An antibody binding this site had to cover hydrophobic side chains while accommodating the many charges among them. The target was a polymerase nucleotidyl transferase domain-containing protein from the TACK group, and its mostly helical surface mixed isoleucine, alanine and aromatic residues with lysines, arginines and glutamates.

Target sequence: MVNYDYLIKDARMRQDVFKKLDKYLRIIKEVVRSIDPDAEVYLFGSVAENRYALSSDIDVLVITNADPGIVLEKLWRAGIGPPFEVHIRMPNELVYYERFSN

Starting antibody Fv: VH: EVQLVQSGAEVKKPGSSVKVSCKASGGSFDDYAISWVRQAPGQGLEWMGGIIPYIDKTNYAQKFQGRVTITADESTSTAYMELSSLRSEDTAVYYCARGLITDLDNLDSWGQGTLVTVSS VL: NFMLTQPHSVSESPGKTVTISCTRSSGSITSDEVYWYQQRPGSAPTTVIYKNNKRPSGVPDRFSGSIDSSSNSASLTISGLKTEDEADYYCQSYDSSSNNLVFGGGTKLTVL

Folding the sequences together gives this model.
């Protein structure tokens, strides 16, 4: 049985996140770079292509040598959770992602 | 340097509400969260809740859920804490404190504190 | 939900070393970083240790922090005690289950 109140709250939360997307991306960059100043952050997938629905995940790629568990934990504490999907990869994996994201 | 300046002391009756302000200066309000921490006379520190102003995201301690409301106004760089249904055990010094979004758990700058006295 | 337990008071002579413990009641002390605050009478707290063992600028290197997973505790160690170190000290950590910042009960340090 689907909880109608849950679906409404989820849709409103997602709408608020998409309205504030630039602010959330700034948080992600600041948190990640506080762990690894050389880290790179990219937006990709349907949101990056401006072809998204409210139900879409927001795909973020973080290129870093830092431990993925530490990065994800710090992002979570700073308010970065659903609908964000954060992918942590090492710098030598960037070529693979460029081939797939184009 | 970030400075946090709070509103002045207040004397309240039981059952009323209090709203304490915390004005930040000397930095970007976009870079941190504001926490509210209280300290009853002779007692320890108790976290009440906090806000990340630029995304308007609040968290409340379960003990205060339903009685506390935390808001912020980015245009004035001011955070507010309102505590309702006051009781004598709410007599305390109320502090605001900041945590950088890169280290939210580190309350690295504190306001001077606001004494709230609840007496009949 | 966890608690952080500190001794109520400690005392020691100038020049000596004191250790203030902070024991976590449930879950691992290593799950979340530990922060330490100094509060002098009539003043707001200030950070002396952040992220378990790091010192903010201006905090003397005689202040150090450590974690002991076997006793499920954190410790603040102050060596070369000075009379100006006399204050209340609080440990603090984040509790993800309650979404709280949790403070220890505080330790009054007396330097005699």
């Amino acid at each position: 049985m689907v909880n109608y109140d849950y679906l409404i709250k989820d849709a409103r939360m997602r709408q608020d996140v998409f309205k504030k997307l630039d602010k959330y991306l700034r948080i992600i960059k600041e948190v990640v770079r506080s762990i690894d100043p050389d880290a790179e952050v990219y937006l990709f997938g349907s949101v990056a292509e401006n072809r998204y629905a409210l139900s879409s995940d927001i795909d973020v790629l973080v290129i870093t040598n830092a431990d993925p568990g530490i990065v994800l934990e710090k992002l979570w504490r700073a308010g970065i959770g659903p609908p964000f999907e954060v992918h942590i990869r090492m710098p030598n994996e960037l070529v693979y992602y460029e081939r797939f994201s184009n | 340097e970030v400075q946090l300046v709070q509103s002045g002391a207040e004397v309240k009756k039981p059952g009323s509400s209090v709203k304490v302000s915390c004005k930040a200066s000397g930095g970007s309000f976009d870079d941190y969260a504001i926490s509210w921490v209280r300290q009853a006379p002779g007692q320890g520190l108790e976290w009440m809740g906090g806000i990340i102003p630029y995304i308007d995201k609040t968290n409340y301690a379960q003990k205060f859920q339903g009685r506390v409301t935390i808001t912020a106004d980015e245009s004035t760089s001011t955070a507010y804490m309102e505590l309702s249904s006051l009781r004598s055990e709410d007599t305390a010094v109320y502090y605001c404190a900041r945590g950088l979004i890169t280290d939210l758990d580190n309350l690295d700058s504190w306001g001077q504190g606001t004494l709230v006295t609840v007496s009949s | 939900n966890f608690m952080l337990t500190q001794p109520h008071s400690v005392s020691e002579s100038p020049g000596k070393t004191v250790t203030i413990s902070c024991t976590r009641s449930s879950g691992s002390i290593t799950s979340d970083e530990v922060y330490w605050y100094q509060q002098r009478p009539g003043s707001a707290p200030t950070t002396v240790i952040y992220k378990n063992n790091k010192r903010p600028s201006g905090v003397p290197d005689r202040f150090s922090g450590s974690i002991d997973s076997s006793s499920n505790s954190a410790s603040l160690t102050i060596s070369g005690l000075k009379t100006e170190d006399e204050a209340d000290y609080y440990c603090q950590s984040y509790d993800s289950s309650s979404n709280n910042l949790v403070f220890g009960g505080g330790t009054k340090l007396t330097v005699l």

Every structure here was modelled, and each gain or loss reflects a computed assessment of the interface, with no affinity measured. Residues are numbered sequentially along each chain. Antibody residues are marked VH or VL, and unmarked ones belong to the target. Each mutant was compared with the parent sequence, meaning the best design up to that point.

The first mutant changed VL Tyr94 to Phe in CDR-L3, and predicted affinity was essentially unchanged. Either ring rested against target Arg77, which suggested that the tyrosine hydroxyl added little. The parent sequence kept its tyrosine.

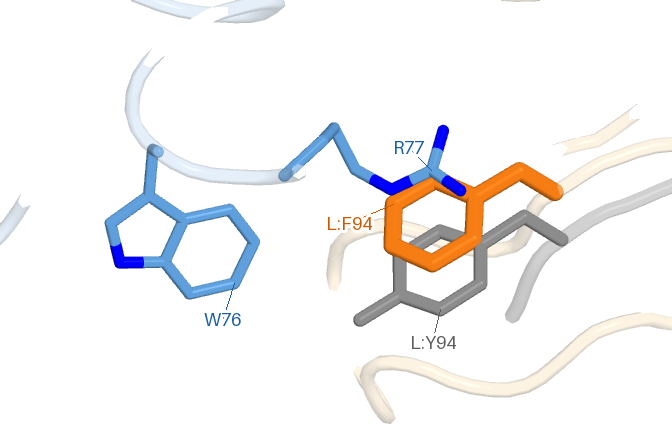
VL Tyr94 to Phe, with the old side chain in gray, the new one in orange, and target Trp76 and Arg77 in blue. In every panel, a dashed line is a polar contact in that particular model; the text follows the consensus of the predictions, so the two can differ.

Combining VH Lys57 to Tyr in CDR-H2 with VH Thr102 to Asn in CDR-H3 gave a large predicted loss. The lysine had lain against Gly79, and the threonine against Glu30 and Ser34. The mutant could not be placed reliably on the target, so its contacts offered no explanation, and neither mutation could be singled out.

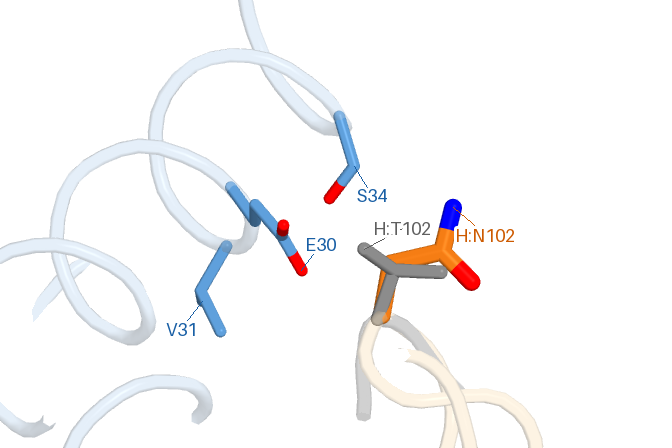
VH Thr102 to Asn, laid onto the earlier design's pose, beside target Glu30, Val31 and Ser34.

For VH Asp31 to His in CDR-H1, the predicted effect was neutral. The aspartate had formed a salt bridge with Arg26 while sitting close to the like charge of Glu30. Histidine gave up the bridge and hydrogen-bonded to Glu30 instead, so the lost attraction and the relieved repulsion may have roughly cancelled. The aspartate stayed.

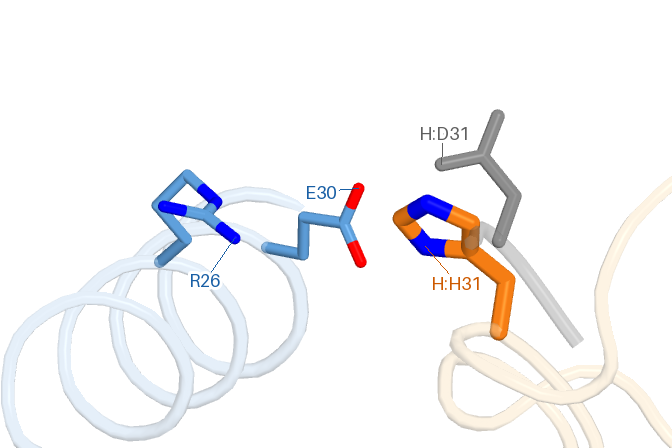
VH Asp31 to His, with target Arg26 and Glu30.

VH Ile52 to Ala, in CDR-H2, lowered predicted affinity. The isoleucine had only grazed Ala78, yet the alanine mutant had no dependable binding geometry. Perhaps the larger side chain filled space or supported its own loop in a way that this slight contact did not reveal.

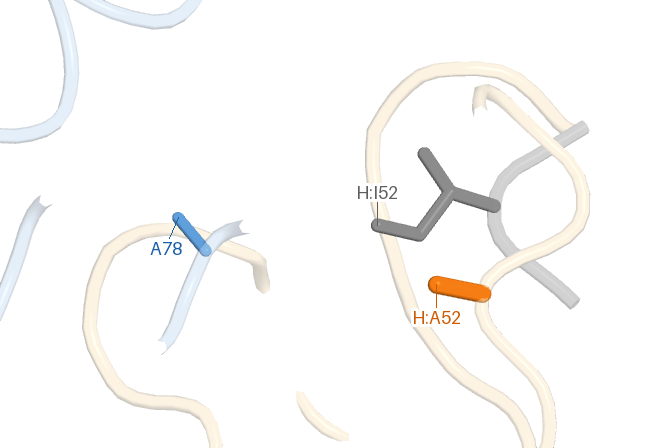
VH Ile52 to Ala near target Ala78.

The predicted effect of VH Ile101 to Lys, in CDR-H3, was strongly negative. The isoleucine had made a hydrophobic contact with target Ile27, and no convincing complex emerged with lysine. A likely reason was the cost of drawing a charged group out of water and setting it against a nonpolar surface.

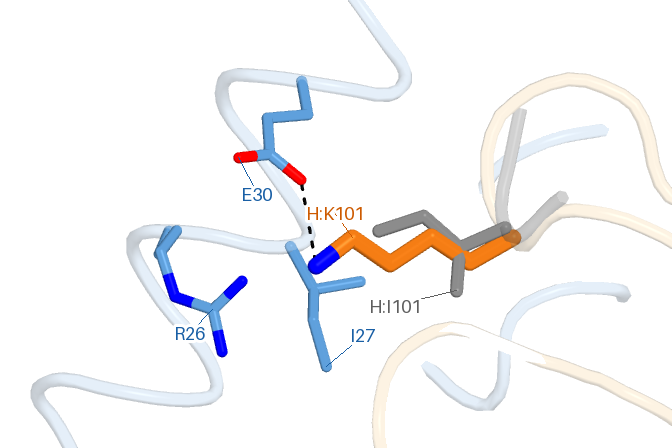
VH Ile101 to Lys, with target Arg26, Ile27 and Glu30.

Next door, VH Thr102 to Leu produced a large predicted loss. Threonine had fitted against Glu30 and Ser34, whereas the leucine mutant's placement was uncertain. Leucine is bulkier and lacks a hydroxyl, so it may have suited this polar stretch of helix in neither shape nor chemistry.

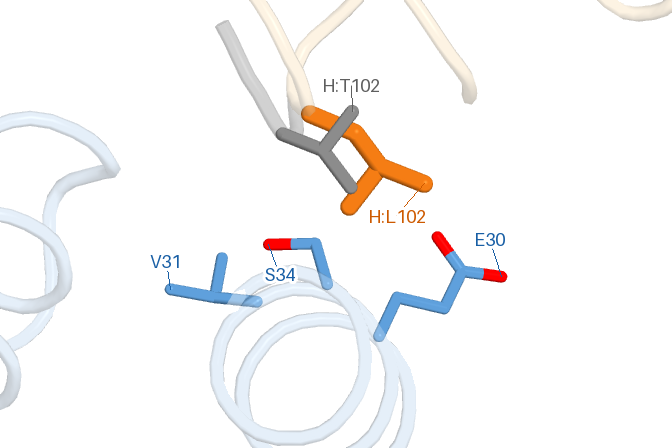
VH Thr102 to Leu, with target Glu30, Val31 and Ser34.

With VH Ile52 to Asp, predicted affinity was much lower. The light touch on Ala78 gave way to a model too uncertain to read. The loss exceeded that with alanine, plausibly because aspartate both removed hydrophobic bulk and put a charge near a methyl group that could not compensate for it.

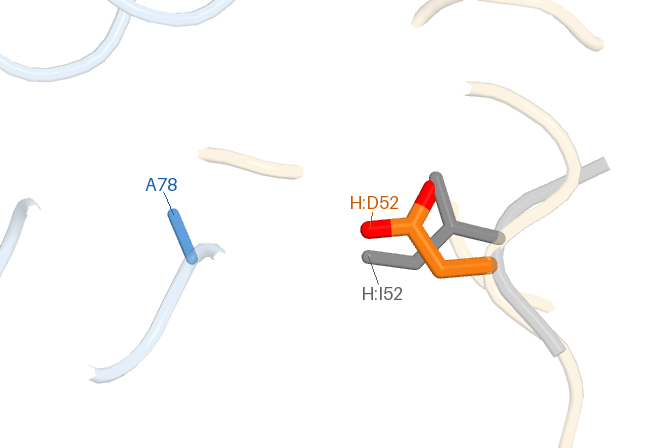
VH Ile52 to Asp near target Ala78.

Pairing VH Ile52 to Tyr with VL Glu33 to Arg, in CDR-L1, led to a predicted loss. In the parent sequence, the isoleucine had brushed Ala78 and the glutamate had formed a salt bridge with target Lys74. The mutant yielded no trustworthy arrangement. Arginine might have repelled the lysine, or tyrosine might have been too large, but the pair could not separate these possibilities.

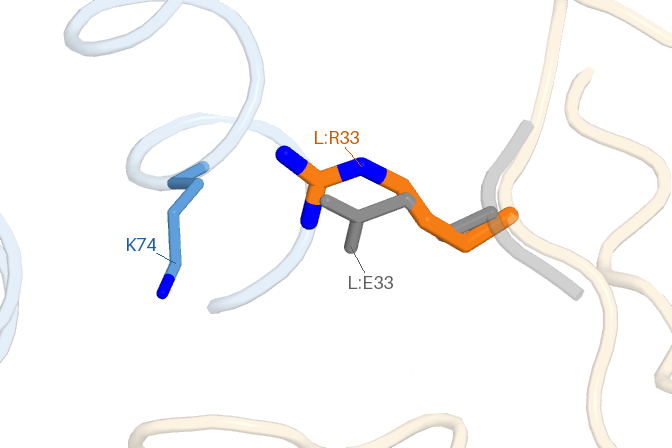
VL Glu33 to Arg beside target Lys74.

Changing VH Ser28 to Asp in CDR-H1 gave a predicted gain. Serine had made no consistent contact with the target, while aspartate formed a salt bridge with Arg26. An unused position had acquired a complementary charge, which probably accounted for the gain. Elsewhere, VH Lys57 picked up a hydrogen bond to the backbone of Trp76, and VH Leu104 lost contact with Ala78. This mutant became the parent sequence.

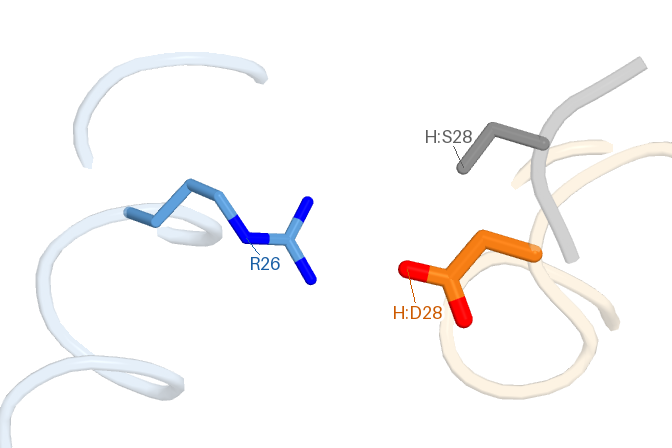
VH Ser28 to Asp beside target Arg26.

For VH Ile52 to Leu, the predicted effect was positive. Isoleucine now sat against Ala78 in the parent sequence, and leucine did the same. The differences appeared at other positions, as VH Tyr54 gained contact with Ala78 and VL Asn99 with Trp76. The two side chains are isomers, so the change in branching may have let the surrounding loops settle more closely. The leucine was carried forward alongside VH Asp28.

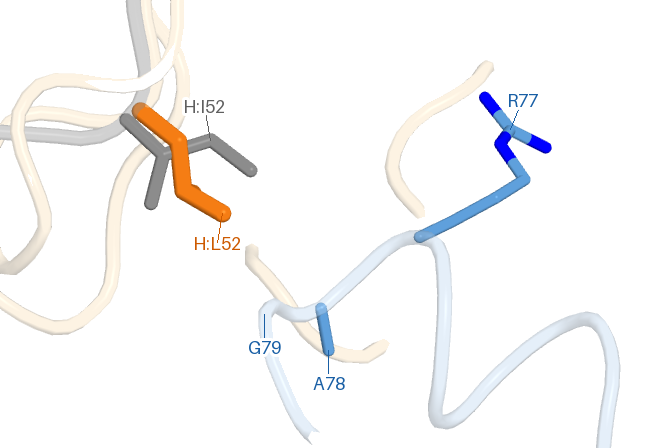
VH Ile52 to Leu, with target Arg77, Ala78 and Gly79.

VH Asp31 to Gln, together with the reversion of VH Leu52 to Ile, lowered predicted affinity. Glutamine lost the salt bridge to Arg26 and only skimmed Glu30. Isoleucine still met Ala78, but the VH Tyr54 and VL Asn99 contacts that had arrived with leucine disappeared, as did a backbone hydrogen bond between VH Thr102 and Ser34. Given the preceding result, the reversion probably contributed, while the share due to glutamine was unclear.

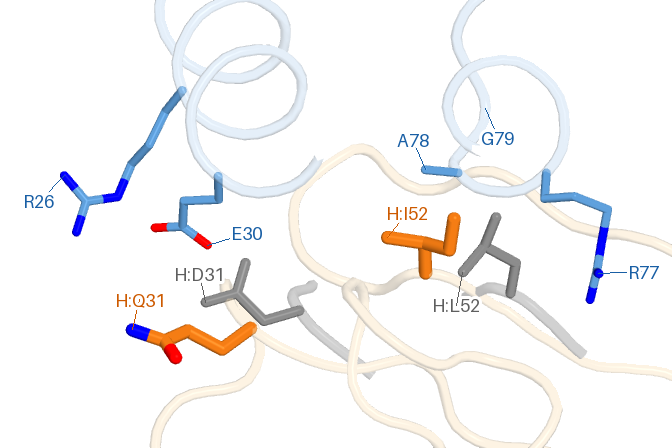
VH Leu52 to Ile and VH Asp31 to Gln, with target Arg26, Glu30, Arg77, Ala78 and Gly79.

Lengthening an acidic side chain in CDR-H1, VH Asp30 to Glu, brought a predicted loss. Aspartate had lain against Lys23 and formed a salt bridge with it. Glutamate kept both interactions and added a bridge to Arg26, so the contacts did not explain the result. The parent sequence retained aspartate.

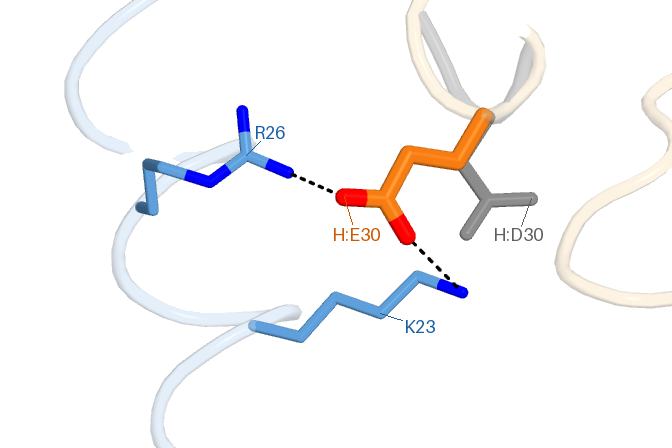
VH Asp30 to Glu, with target Lys23 and Arg26.

When VH Lys57 to Glu was combined with VL Asn99 to Ile in CDR-L3, predicted affinity was much lower. The lysine's hydrogen bond to the Trp76 backbone vanished, and glutamate found no lasting partner. Isoleucine leaned on Trp76 as asparagine had. VH Tyr54 and VH Ile101 both lost contact with Ala78, and VH Thr102 lost its backbone hydrogen bond to Ser34. A carboxylate cannot replace lysine as a hydrogen bond donor, which made it a plausible cause, although neither mutation was tested alone.

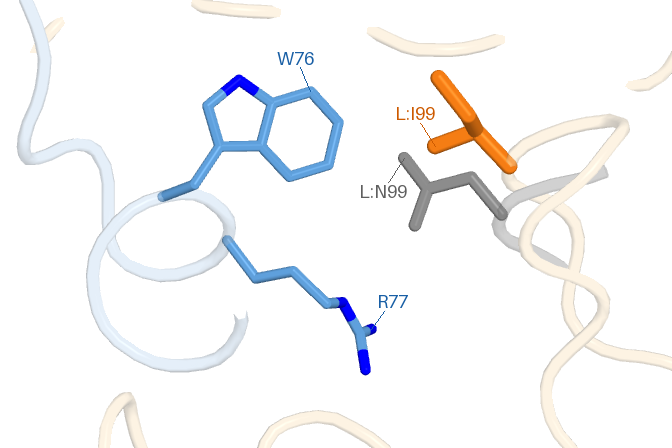
VL Asn99 to Ile, with target Trp76 and Arg77.

VH Ile101 to Trp had a negative predicted effect. Tryptophan touched Ile27 and Ala78, as isoleucine had, but the surrounding interface shifted. Target Lys20 gained a backbone hydrogen bond with VH Tyr54 and a salt bridge with VH Glu74 in the framework. Meanwhile, VH Tyr54 no longer packed against Ala78, and VH Lys57 lost its bond to Trp76. The large indole may have nudged the antibody into a less favorable position, and it was not kept.

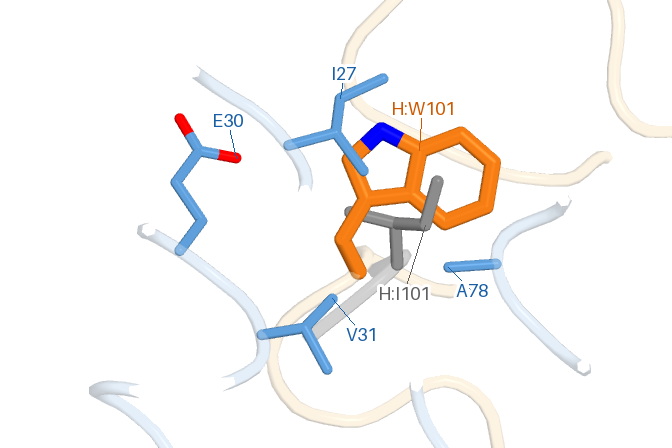
VH Ile101 to Trp, with target Ile27, Glu30, Val31 and Ala78.

Combining VH Ile55 to Asn in CDR-H2 with VH Ile101 to Phe gave a predicted gain. VH Ile55 had rested on Tyr24 and Gly79, which asparagine scarcely reached, while phenylalanine preserved the contacts with Ile27 and Ala78. VH Tyr54 gained a backbone hydrogen bond to Lys20, and VH Glu74 formed salt bridges with both Lys20 and Lys23. In exchange, VH Tyr54 lost its packing against Ala78, and VH Thr102 lost its contact with Glu30 and its backbone bond to Ser34.

This rearrangement resembled the one with tryptophan, but it added the Lys23 bridge and spared the bond from VH Lys57 to Trp76. Those differences may have mattered, though the credit could not be assigned to either mutation. Both were kept.

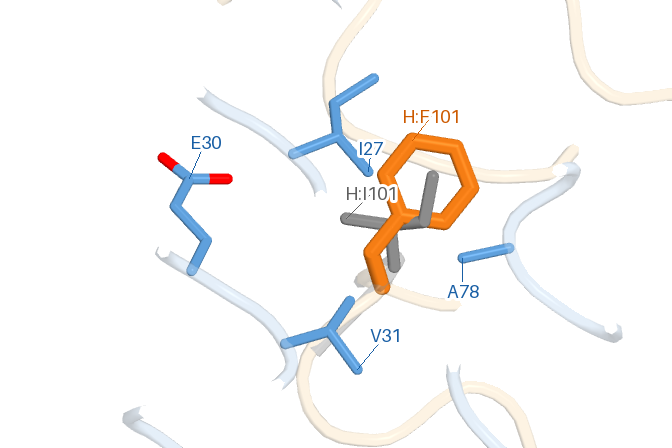
VH Ile101 to Phe, with target Ile27, Glu30, Val31 and Ala78.

That mutant was the best of the series, carrying VH Ser28 to Asp, VH Ile52 to Leu, VH Ile55 to Asn and VH Ile101 to Phe. Its predicted affinity was much higher than that of the starting design, and its interface was modelled with moderate confidence.

Final sequence: VH: EVQLVQSGAEVKKPGSSVKVSCKASGGDFDDYAISWVRQAPGQGLEWMGGILPYNDKTNYAQKFQGRVTITADESTSTAYMELSSLRSEDTAVYYCARGLFTDLDNLDSWGQGTLVTVSS VL: NFMLTQPHSVSESPGKTVTISCTRSSGSITSDEVYWYQQRPGSAPTTVIYKNNKRPSGVPDRFSGSIDSSSNSASLTISGLKTEDEADYYCQSYDSSSNNLVFGGGTKLTVL

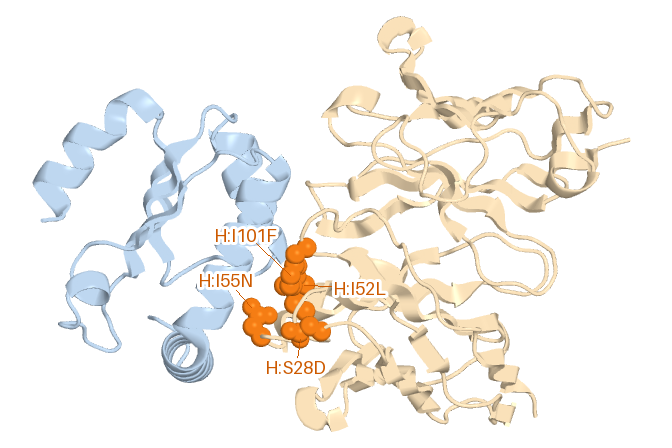
The whole final complex, with the target in pale blue, the antibody in pale orange, and side chains that differ from the start as orange spheres.

Overall, the predictions favored hydrophobic side chains of the right size and shape over target Ile27 and Ala78. At VH 52, leucine did better than isoleucine, while alanine and especially aspartate did worse. VH 101 accepted isoleucine or, in the company of VH Asn55, phenylalanine. VH Tyr54 covered Lys23, Tyr24 and Ile27, and a small, polar threonine at VH 102 lay against Ser34.

Around that center, the predictions favored acidic residues facing the target's basic ones. In the final model, VH Asp30 paired with Lys23, VH Asp31 with Arg26, VH Glu74 with Lys20 and Lys23, and VH Asp105 with Arg77. Aspartate at VH 28 gave a predicted gain when introduced, although its bridge to Arg26 was not among the final contacts. VH Leu104 and a ring at VL 94 packed against Arg77, while Trp76 received a contact from VL Asn99 and a hydrogen bond to its backbone from VH Lys57.

The predictions argued against aspartate or alanine at VH 52, lysine or tryptophan at VH 101, and leucine at VH 102. Replacing VH Lys57 or reversing the charge of VL Glu33 also looked risky, though only double mutants supplied that evidence. At VH 30 they favored the shorter acid, even though the longer one made an extra salt bridge.